# Antibody substitutions against a Turicibacter DUF5659 protein

How can an antibody grip a surface that mixes exposed strand backbone, hydrophobic side chains and positive charge? Backbone needs aligned hydrogen-bond partners, hydrophobic groups need cover, and charges are costly to bury unpaired. A DUF5659 domain-containing protein from Turicibacter poses this problem to an antibody Fv.

Target sequence: MENKRHYIIKSIYLAKYLQQKGFELVKVKMNKFYPKHNVFLFESTEELHQAISEYHNTREELRALEQRLCHDIHE

Starting Fv: VH: QVHLQQSGAELLRPGTSVKMSCKASGYTFTDYDMGWTKQRPGHGLEWIGDIDPGNGNTNYNEKFKGKATLTADKSSSTAYMQFSSLTSEDSAIYYCARELPVVEGEIDSIYWGQGTSVTVSS VL: DIILTQDELSNPVTSGESVSISCRSSKSLGEGDEPSFFNWFLQRPGQSPQLLIYLDDLRASGVSDRFSGSGSGTDFTLEISRVKAEDVGVYYCQQGDELPYTFGGGTKLEIK

A model of the two together, with the target as the first chain:
């Protein structure tokens, strides 16, 4: 039986998004004092990569919107 | 396929410096930290430090601070380690190894280079 | 620095038998039930280290299911079933929970 490939994610927000999309968390290691040391492990599939891409595209759009709103408020 | 190719063996005199290289292929060089480890007969394995090749940030084992300097060249996908003020204690095999992803990424193994043998003759 | 202590195997192992290799940490790794960045490597004679187990109990790509890792906190174990000649070498544990990362002193496996 071939070994499954895994994908490490360090963002809790991305990990929660993936769980809501139905992807199963294989392992989790959390560091509540240093969140950059978190590890959320998922099985690496094409479906996972598609969901990750969708997440990053959505956040880029939201970030752009927030910058416009912040600019308008402080102008 | 992930591959780490290290530079050749070095025979050096005490008090000199050496710079060894580790050329990465088969993956995106900047997605993973690159670590360095020293192996001496009878002393096991000692982690020297690592570098984030994307931004040059380093972590050093305090034992090797001031001795080792880690750098990376993104354009050639090559990590470097320089040792200064060589002594006979620096005679060892030095390995590079691809560590965990910097932000996110695939994990299937930790890949090691073949090692660079350094001999400092007194 | 976190000190990892590995015991020596008392006797060479008979081919086909199972063996356990232990590693003890001077400081508890992880938090409670959380996994650790705890790894096992094999270094065969004349070769670079090869990752066997990572994150306590996950097998690296290409590693036989004869190898399994277990443990948490301060006590970790590598199990090798049906030991073969190709398993000869030195086994190192490693922690990546705290800087500097550290290795155990190694456990040599010999076949009689």
């Amino acid at each position: 039986m071939e070994n499954k490939r895994h994908y490490i994610i360090k963002s809790i927000y991305l990990a929660k998004y993936l769980q809501q999309k139905g992807f199963e968390l294989v392992k989790v290691k959390m560091n509540k004092f240093y969140p950059k040391h978190n590890v959320f492990l998922f099985e690496s599939t094409e479906e996972l990569h598609q969901a990750i891409s969708e997440y990053h595209n959505t956040r880029e759009e939201l970030r752009a919107l927030e910058q416009r709103l912040c600019h308008d408020i402080h102008e | 396929q992930v591959h780490l190719q290290q530079s050749g063996a070095e025979l050096l005199r005490p008090g000199t410096s050496v710079k060894m290289s580790c050329k990465a292929s088969g993956y995106t060089f900047t997605d993973y930290d690159m670590g360095w480890t020293k192996q001496r007969p009878g002393h096991g394995l000692e982690w020297i430090g690592d570098i984030d090749p994307g931004n040059g940030n380093t972590n050093y084992n305090e034992k090797f601070k001031g001795k080792a300097t880690l750098t990376a060249d993104k354009s050639s996908s090559t990590a470097y380690m320089q040792f200064s003020s060589l002594t006979s204690e620096d005679s060892a095999i030095y390995y590079c190894a691809r560590e965990l992803p910097v932000v996110e990424g695939e994990i299937d193994s930790i890949y090691w280079g073949q090692g660079t043998s350094v001999t400092v003759s007194s | 620095d976190i000190i990892l202590t590995q015991d020596e195997l008392s006797n060479p192992v008979t081919s086909g038998e199972s063996v356990s290799i232990s590693c003890r940490s001077s400081k508890s790794l992880g938090e409670g039930d959380e996994p650790s960045f705890f790894n096992w490597f094999l270094q065969r004679p004349g070769q670079s280290p090869q990752l066997l187990i990572y994150l306590d109990d996950l097998r690296a790509s290409g590693v036989s299911d004869r190898f399994s890792g277990s443990g948490s906190g301060t006590d970790f174990t590598l199990e090798i079933s049906r030991v073969k000649a190709e398993d000869v070498g030195v086994y190192y544990c490693q922690q990546g929970d705290e800087l500097p990362y550290t290795f155990g002193g190694g456990t040599k496996l010999e076949i009689k």

All structures here are modeled, so read every effect on binding as a prediction rather than a measurement. Numbering is sequential along each chain, and residues without a heavy-chain or light-chain label belong to the target. Each variant is compared with the baseline, the best design so far, and its substitutions carry forward only where stated.

## Heavy-chain p.Glu104Asp; light-chain p.Gly30Leu, p.Arg59Leu

Heavy-chain Glu104, in CDR-H3, hydrogen-bonds to target Tyr7 and His56 and lies against Tyr7 and Ile9. Light-chain Gly30 and Arg59 graze target Lys29 and Asn3, respectively. What follows from replacing all three?

Prediction: Predicted binding is improved, and this becomes the baseline. Heavy-chain Asp104 keeps the packing but bonds instead to the Lys10 backbone, while light-chain Leu59 rests on Asn3. Heavy-chain Asp33 and Val102 also engage target Lys36. The shorter acid may seat the loop better, though no substitution is isolated.

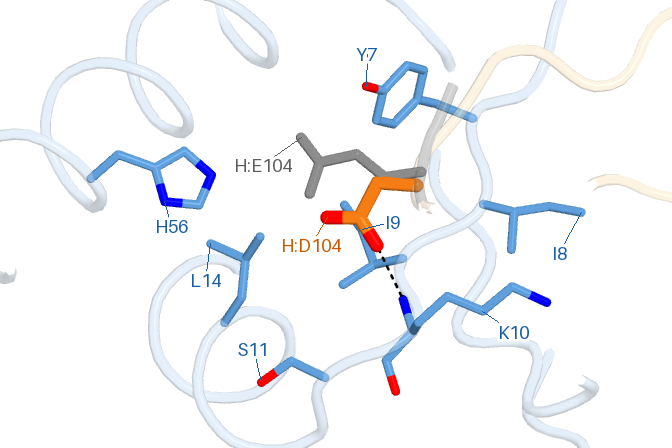
Heavy-chain p.Glu104Asp near target Tyr7, Ile9 and Lys10, with the old side chain gray, the new orange and target residues blue. Each close-up shows one of several predicted models, with close polar atoms joined by dashes; some don't hold up in repeat predictions, and the text doesn't count them.

## Heavy-chain p.Ile107Val; light-chain p.Pro35Ala, p.Asp97Gly

Heavy-chain Ile107 covers His6 and Ile8, light-chain Pro35 spans Lys27 to Lys29, and light-chain Asp97 salt-bridges Lys29. What do smaller residues do?

Prediction: Predicted binding is essentially unchanged. The salt bridge and some packing disappear, but light-chain Ala35 and Gly97 make backbone hydrogen bonds to target Met30 and Asn31, which may compensate.

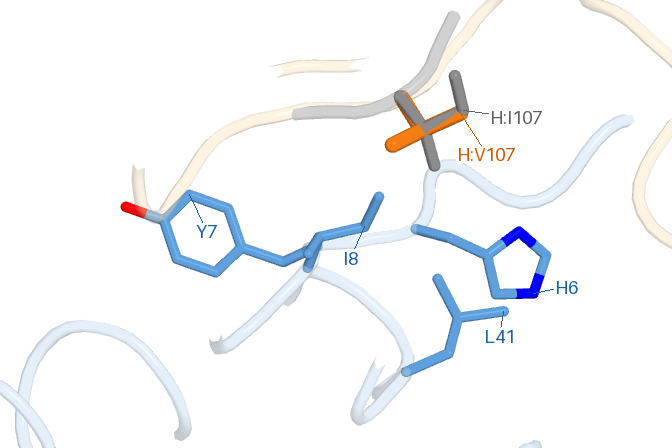
Heavy-chain p.Ile107Val beside target His6 and Ile8.

## Light-chain p.Pro35Ser, p.Gly96Phe

In CDR-L1, light-chain Pro35 adds a backbone hydrogen bond with Lys29 to its packing. Light-chain Gly96, in CDR-L3, has no lasting target contact. How does this pair fare?

Prediction: The variant comes out ahead in the prediction, and both substitutions are kept. Light-chain Ser35 touches Lys27 and bonds to the Val28 backbone, while light-chain Phe96 finds no steady target partner. Either a better fit along the strand or an indirect effect of the ring could be responsible.

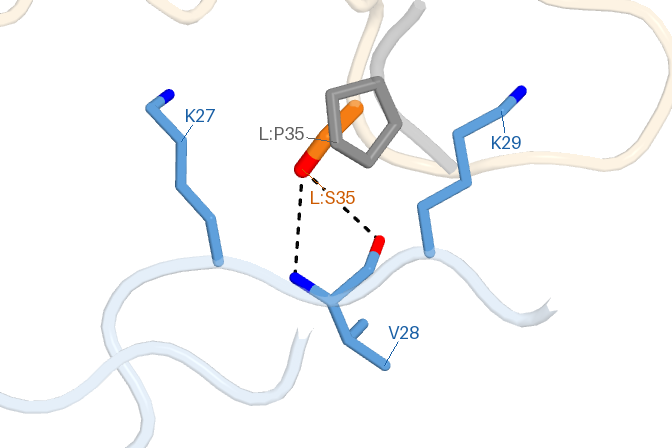
Light-chain p.Pro35Ser beside target Lys27, Val28 and Lys29.

## Heavy-chain p.Val103Pro, p.Gly105Arg; light-chain p.Asp33Lys

Heavy-chain Val103 brushes Ile8 and Lys10, heavy-chain Gly105 pairs with the Ile8 backbone, and light-chain Asp33 lacks a steady contact. What do a proline and two positive charges bring?

Prediction: They are predicted to destabilize the complex greatly. Heavy-chain Arg105 preserves the backbone pairing, and the contacts explain little. Proline may strain the loop, or the charge reversal may suit this lysine-rich surface poorly.

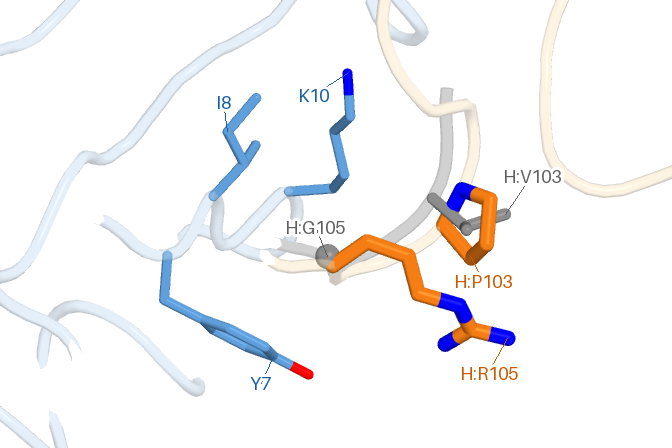
Heavy-chain p.Gly105Arg and p.Val103Pro near target Tyr7, Ile8 and Lys10.

## Heavy-chain p.Asp104Val; light-chain p.Ser35Val, p.Leu59Phe

Heavy-chain Asp104 and light-chain Ser35 hydrogen-bond to target backbone at Lys10 and Val28, and light-chain Leu59 meets Asn3. How do hydrophobic replacements compare?

Prediction: Predicted binding is sharply reduced, and the complex cannot be modeled reliably. Valine side chains cannot hydrogen-bond, which is a plausible cause, but there are no dependable contacts to check.

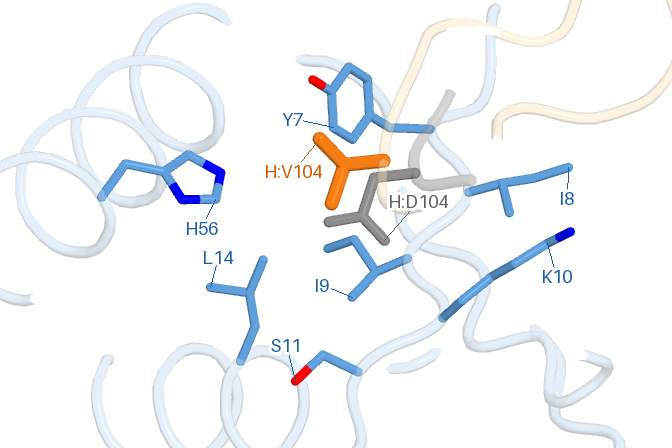
Heavy-chain p.Asp104Val with target Tyr7, Ile9 and Lys10.

## Heavy-chain p.Asp33Gln; light-chain p.Tyr54Ser, p.Leu55Val

Heavy-chain Asp33 only skims Lys36 in this baseline. Light-chain Tyr54, a framework residue, hydrogen-bonds to His6, and light-chain Leu55 holds Lys27 through backbone and side chain. Do these substitutions matter?

Prediction: Together they are predicted to be harmless, without benefit. Both light-chain hydrogen bonds go, but light-chain Val55 still touches Lys27. A new bond from heavy-chain Gln33 to His37 may offset the losses.

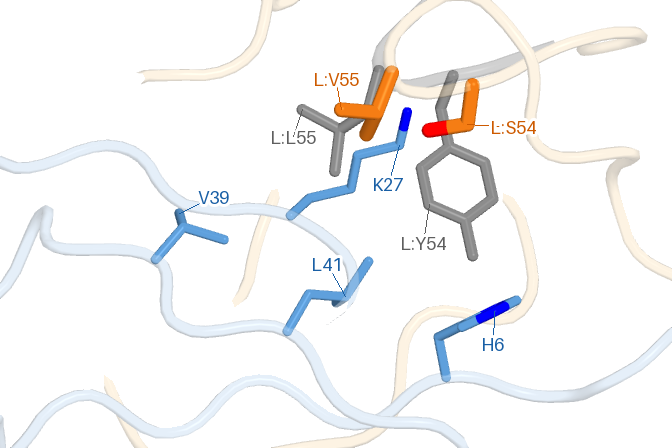
Light-chain p.Leu55Val and p.Tyr54Ser near target His6, Lys27 and Leu41.

## Heavy-chain p.Asp33Gly, p.Asp52Tyr

Heavy-chain Asp52, in CDR-H2, forms a salt bridge with Lys36, and heavy-chain Asp33 sits near the same lysine. What happens without both acids?

Prediction: This variant comes out behind in the prediction. Heavy-chain Tyr52 hydrogen-bonds to His37, which probably does not repay the loss of negative charge around Lys36.

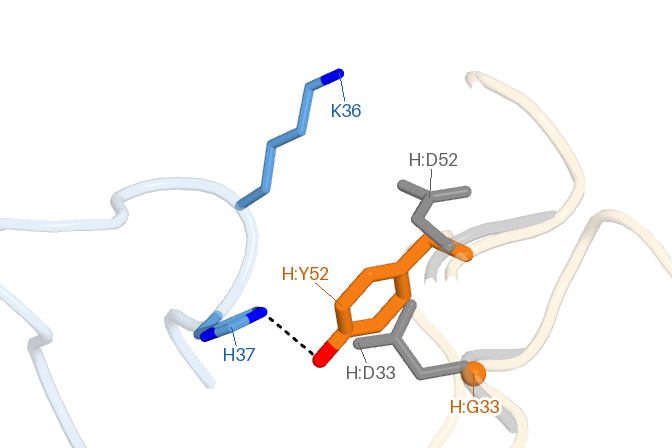
Heavy-chain p.Asp52Tyr and p.Asp33Gly beside target Lys36 and His37.

## Heavy-chain p.Asp104Pro; light-chain p.Phe37His, p.Leu55Glu

Heavy-chain Asp104 contacts Tyr7, Ile9 and Lys10. Light-chain Phe37 leans on Lys29 and Val39, and light-chain Leu55 on Lys27. What is the effect of a proline and two more polar residues?

Prediction: The combination is predicted to be very harmful, and no trustworthy bound arrangement emerges. Losing the acid's hydrogen bond and weakening the hydrophobic packing could both contribute.

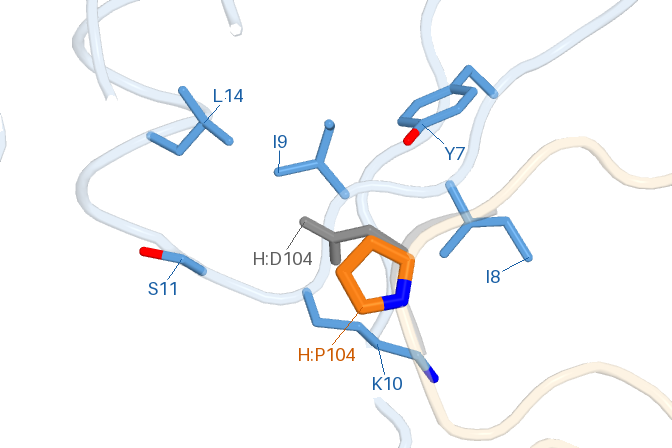
Heavy-chain p.Asp104Pro with target Tyr7, Ile9 and Lys10.

## Heavy-chain p.Val102Ala; light-chain p.Leu58Tyr

Heavy-chain Val102 lightly touches Lys10 and Lys36, while light-chain Leu58, in CDR-L2, sits against His6 and Lys27. What if one shrinks and the other grows?

Prediction: Predicted binding is reduced. Light-chain Tyr58 keeps Lys27 and trades His6 for Leu41. Nearby, light-chain Leu55 loses its Lys27 packing and light-chain Ala60 its bond to Asn3, suggesting that the ring displaces its neighbors.

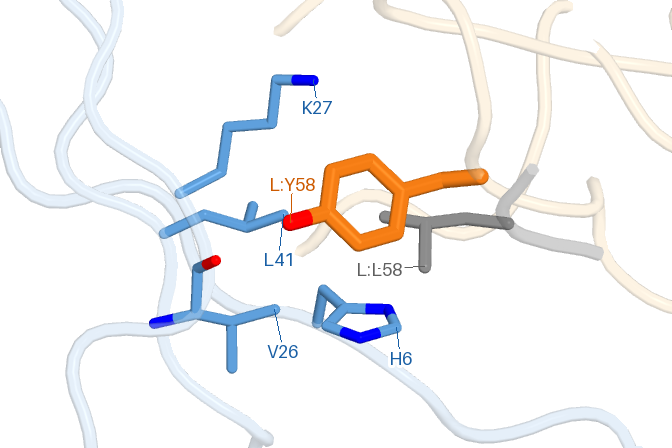
Light-chain p.Leu58Tyr among target His6, Lys27 and Leu41.

## Heavy-chain p.Gly105Arg; light-chain p.Leu59Gly, p.Ser61Ala

Heavy-chain Gly105 pairs with the Ile8 backbone. Light-chain Leu59 rests on Asn3, which light-chain Ser61 just reaches. How does arginine fare in this company?

Prediction: The set is predicted to stabilize the complex and joins the baseline. Heavy-chain Arg105 keeps the pairing, and target Arg5 gains packing from light-chain Ala61 and heavy-chain Glu106, plus a backbone bond from heavy-chain Ile107. That may outweigh the lost bond between light-chain Tyr54 and His6. The earlier setback with this arginine probably came from its companion substitutions.

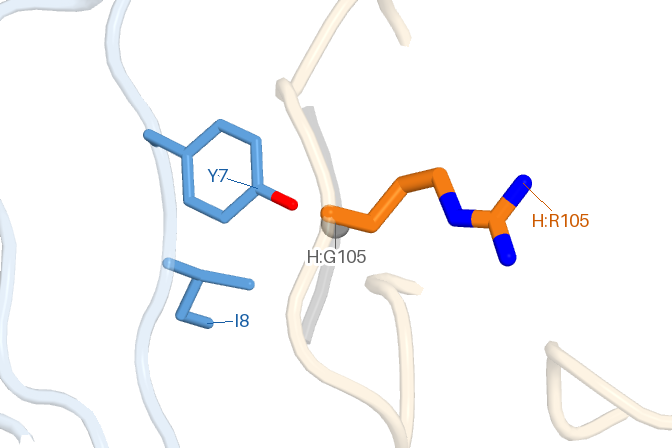
Heavy-chain p.Gly105Arg beside target Tyr7 and Ile8.

## Heavy-chain p.Arg105Tyr, p.Ile107Leu; light-chain p.Phe37Tyr

Heavy-chain Arg105 bonds to Ile8, while heavy-chain Ile107 covers Ile8 and bonds to Arg5 and His6. Light-chain Phe37 lies on Lys29 and Val39. What do two tyrosines and a leucine change?

Prediction: The variant falls far behind in the prediction, although light-chain Tyr37 adds hydrogen bonds to target backbone. Heavy-chain Leu107 lacks the Arg5 bond, and light-chain Glu34 releases Lys29 and Met30. The new contacts may come at the expense of better ones.

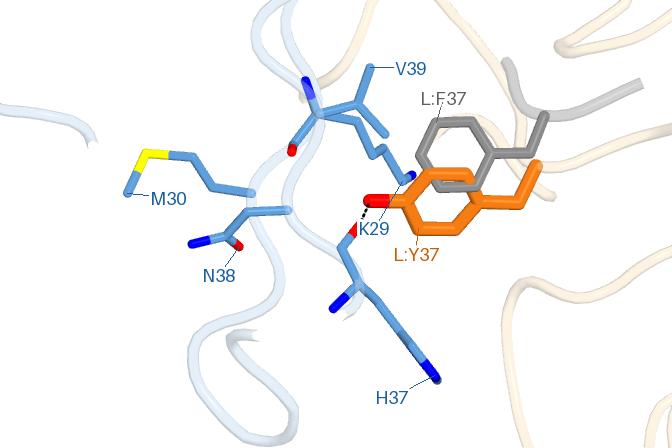
Light-chain p.Phe37Tyr near target Lys29, His37 and Val39.

## Heavy-chain p.Val102Met, p.Asp104Ser; light-chain p.Ser35Pro

Heavy-chain Val102 touches Lys36, heavy-chain Asp104 contacts Ile9 and Lys10, and light-chain Ser35 pairs backbone to backbone with Val28. Where do these substitutions lead?

Prediction: Predicted binding is greatly reduced. Light-chain Pro35, which has no amide hydrogen, loses the Val28 pairing and bonds to Lys29 instead. Heavy-chain Met102 only grazes Lys36, and heavy-chain Ser104 retains the contacts but not the charge. Any of these could matter.

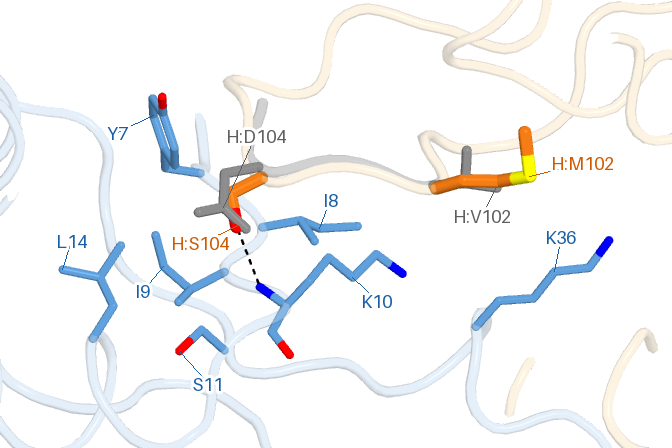
Heavy-chain p.Asp104Ser and p.Val102Met near target Ile9, Lys10 and Lys36.

## Heavy-chain p.Ile107His, p.Asp108Glu; light-chain p.Asp33Gly

Heavy-chain Ile107 engages Arg5, His6 and Ile8. Heavy-chain Asp108 and light-chain Asp33 make only glancing contact with target Arg5 and Val28. How does the complex respond?

Prediction: Strong destabilization is predicted. Heavy-chain His107 keeps His6 and Ile8 but loses Arg5, and two light-chain hydrogen bonds, to Met30 and Lys27, vanish. A polar ring may fit less well than isoleucine, though the cause is not isolated.

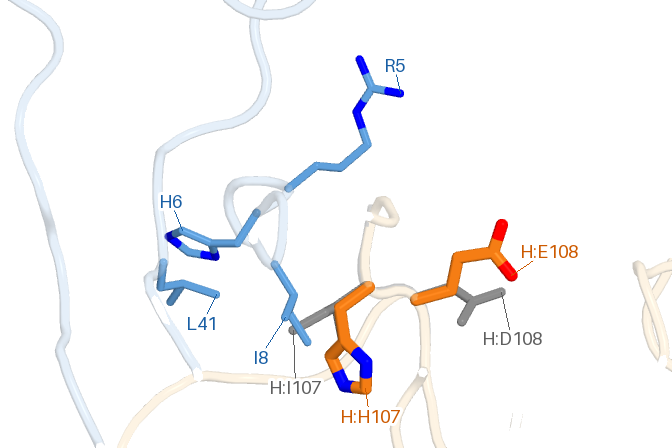
Heavy-chain p.Ile107His and p.Asp108Glu near target Arg5, His6 and Ile8.

## Heavy-chain p.Asp104Ser, p.Arg105Gly

Heavy-chain Asp104 and Arg105 bond to target backbone at Lys10 and Ile8. What if both become small and neutral?

Prediction: The pair is predicted to be highly harmful. The Ile8 pairing survives, but heavy-chain Ser104 loses the Lys10 bond, heavy-chain Asp52 its Lys36 salt bridge and heavy-chain Ile107 its Arg5 bond. The charged pair may help position the whole loop.

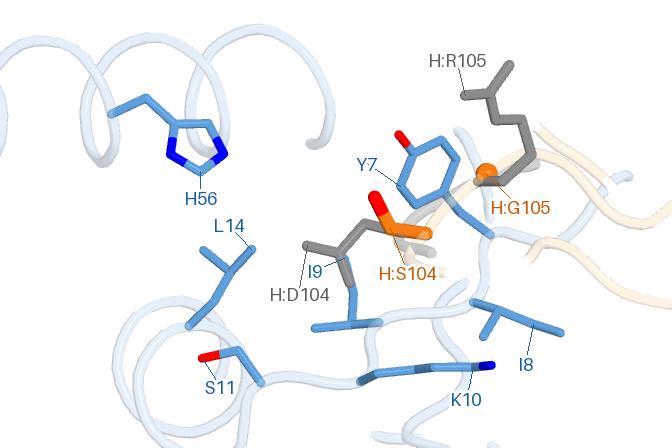
Heavy-chain p.Asp104Ser and p.Arg105Gly along target Tyr7 to Ser11.

## Light-chain p.Leu29Asp, p.Ser35Phe

Light-chain Leu29 scarcely reaches target Lys29, while light-chain Ser35 touches Lys27 and pairs with Val28. How does CDR-L1 take an acid and a large ring?

Prediction: The variant comes out about level in the prediction. Light-chain Phe35 spreads across Lys27, Val28 and Lys29, perhaps balancing the loop's lost hydrogen bonds to Val28 and Met30.

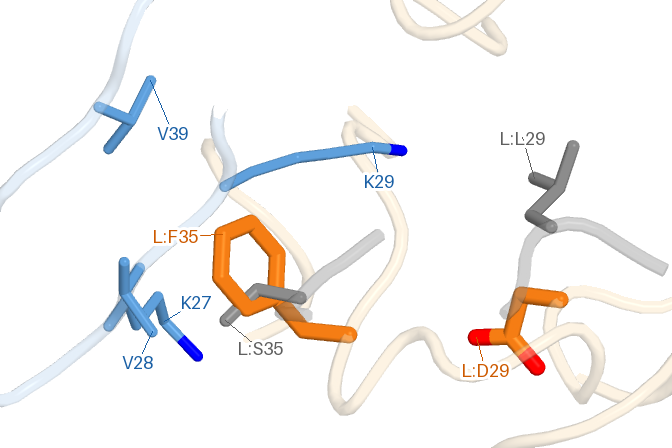
Light-chain p.Ser35Phe and p.Leu29Asp near target Lys27, Val28 and Lys29.

## Heavy-chain p.Ile107Trp; light-chain p.Asp57Ala

Heavy-chain Ile107 contacts Arg5, His6 and Ile8, and light-chain Asp57 salt-bridges Lys27. What comes of adding bulk and removing a charge?

Prediction: A reduction in binding is predicted. Heavy-chain Trp107 misses the Arg5 bond, as leucine and histidine do there. Light-chain Asp56 takes over the salt bridge, but light-chain Leu55 loses contacts with Lys27 and Leu41, so either site could be responsible.

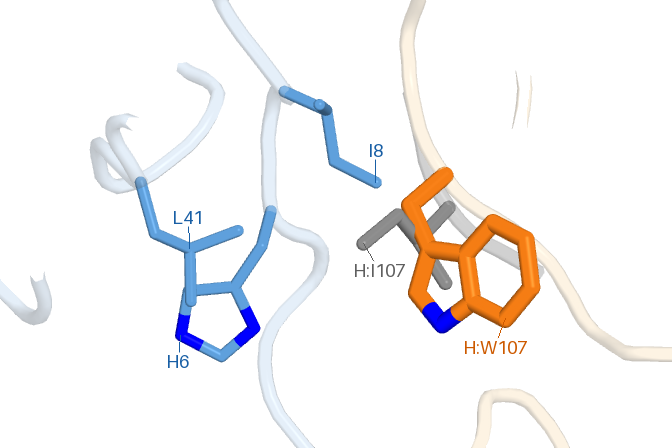
Heavy-chain p.Ile107Trp among target His6, Ile8 and Leu41.

## Heavy-chain p.Val102Met, p.Arg105Gly; light-chain p.Gly59Arg

Heavy-chain Val102 meets Lys36, heavy-chain Arg105 pairs with Ile8, and light-chain Gly59 brushes Asn3. What happens when methionine accompanies two restored starting residues?

Prediction: The substitutions are predicted to be harmful. Light-chain Arg59 gains a bond to Asn3, but heavy-chain Glu106 loses its packing against Arg5 and Ser44. That Ser44 packing tracks heavy-chain Arg105 across variants, suggesting an indirect role for this arginine.

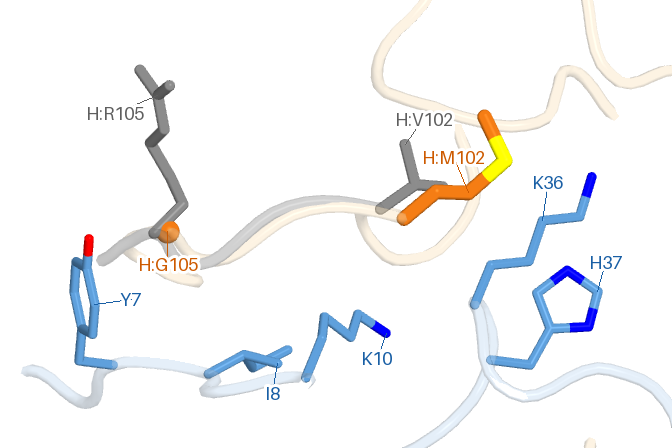
Heavy-chain p.Arg105Gly and p.Val102Met near target Ile8, Lys10 and Lys36.

## The resulting design and the target's preferences

The best design overall carries heavy-chain p.Glu104Asp and p.Gly105Arg with light-chain p.Gly30Leu, p.Pro35Ser, p.Arg59Gly, p.Ser61Ala and p.Gly96Phe. Its predicted binding is greatly improved over the start, and its interface is modeled with confidence.

Final Fv: VH: QVHLQQSGAELLRPGTSVKMSCKASGYTFTDYDMGWTKQRPGHGLEWIGDIDPGNGNTNYNEKFKGKATLTADKSSSTAYMQFSSLTSEDSAIYYCARELPVVDREIDSIYWGQGTSVTVSS VL: DIILTQDELSNPVTSGESVSISCRSSKSLLEGDESSFFNWFLQRPGQSPQLLIYLDDLGAAGVSDRFSGSGSGTDFTLEISRVKAEDVGVYYCQQFDELPYTFGGGTKLEIK

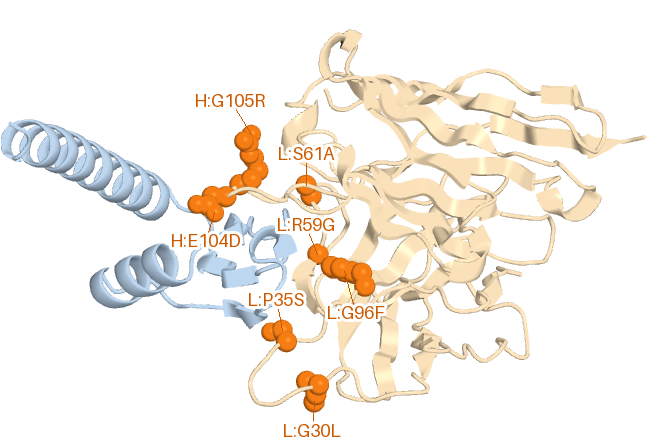
The final complex, with the target pale blue, the binder pale orange and side chains that differ from the start as orange spheres.

The predictions favor a CDR-H3 that pairs with the target backbone at His6 and Ile8. The preferred residues are a short acid at heavy-chain 104, arginine at 105 and a compact, beta-branched side chain at 107, with heavy-chain Pro101 against Ile8 and heavy-chain Glu106 beside Arg5.

Around this core, the favored design answers lysines with acids: heavy-chain Asp33 and Asp52 for target Lys36, light-chain Asp57 for Lys27, and the apparently more dispensable light-chain Asp97 for Lys29. Light-chain Phe37, Leu55 and Leu58 supply hydrophobic packing, and serine suits light-chain 35, although phenylalanine appears tolerated.

The predictions disfavor variants that remove the acid at heavy-chain 52 or 104 or light-chain 33, put rings at heavy-chain 107 or light-chain 58, or make light-chain 37 more polar. Because the substitutions come in groups, each single-position preference remains an inference.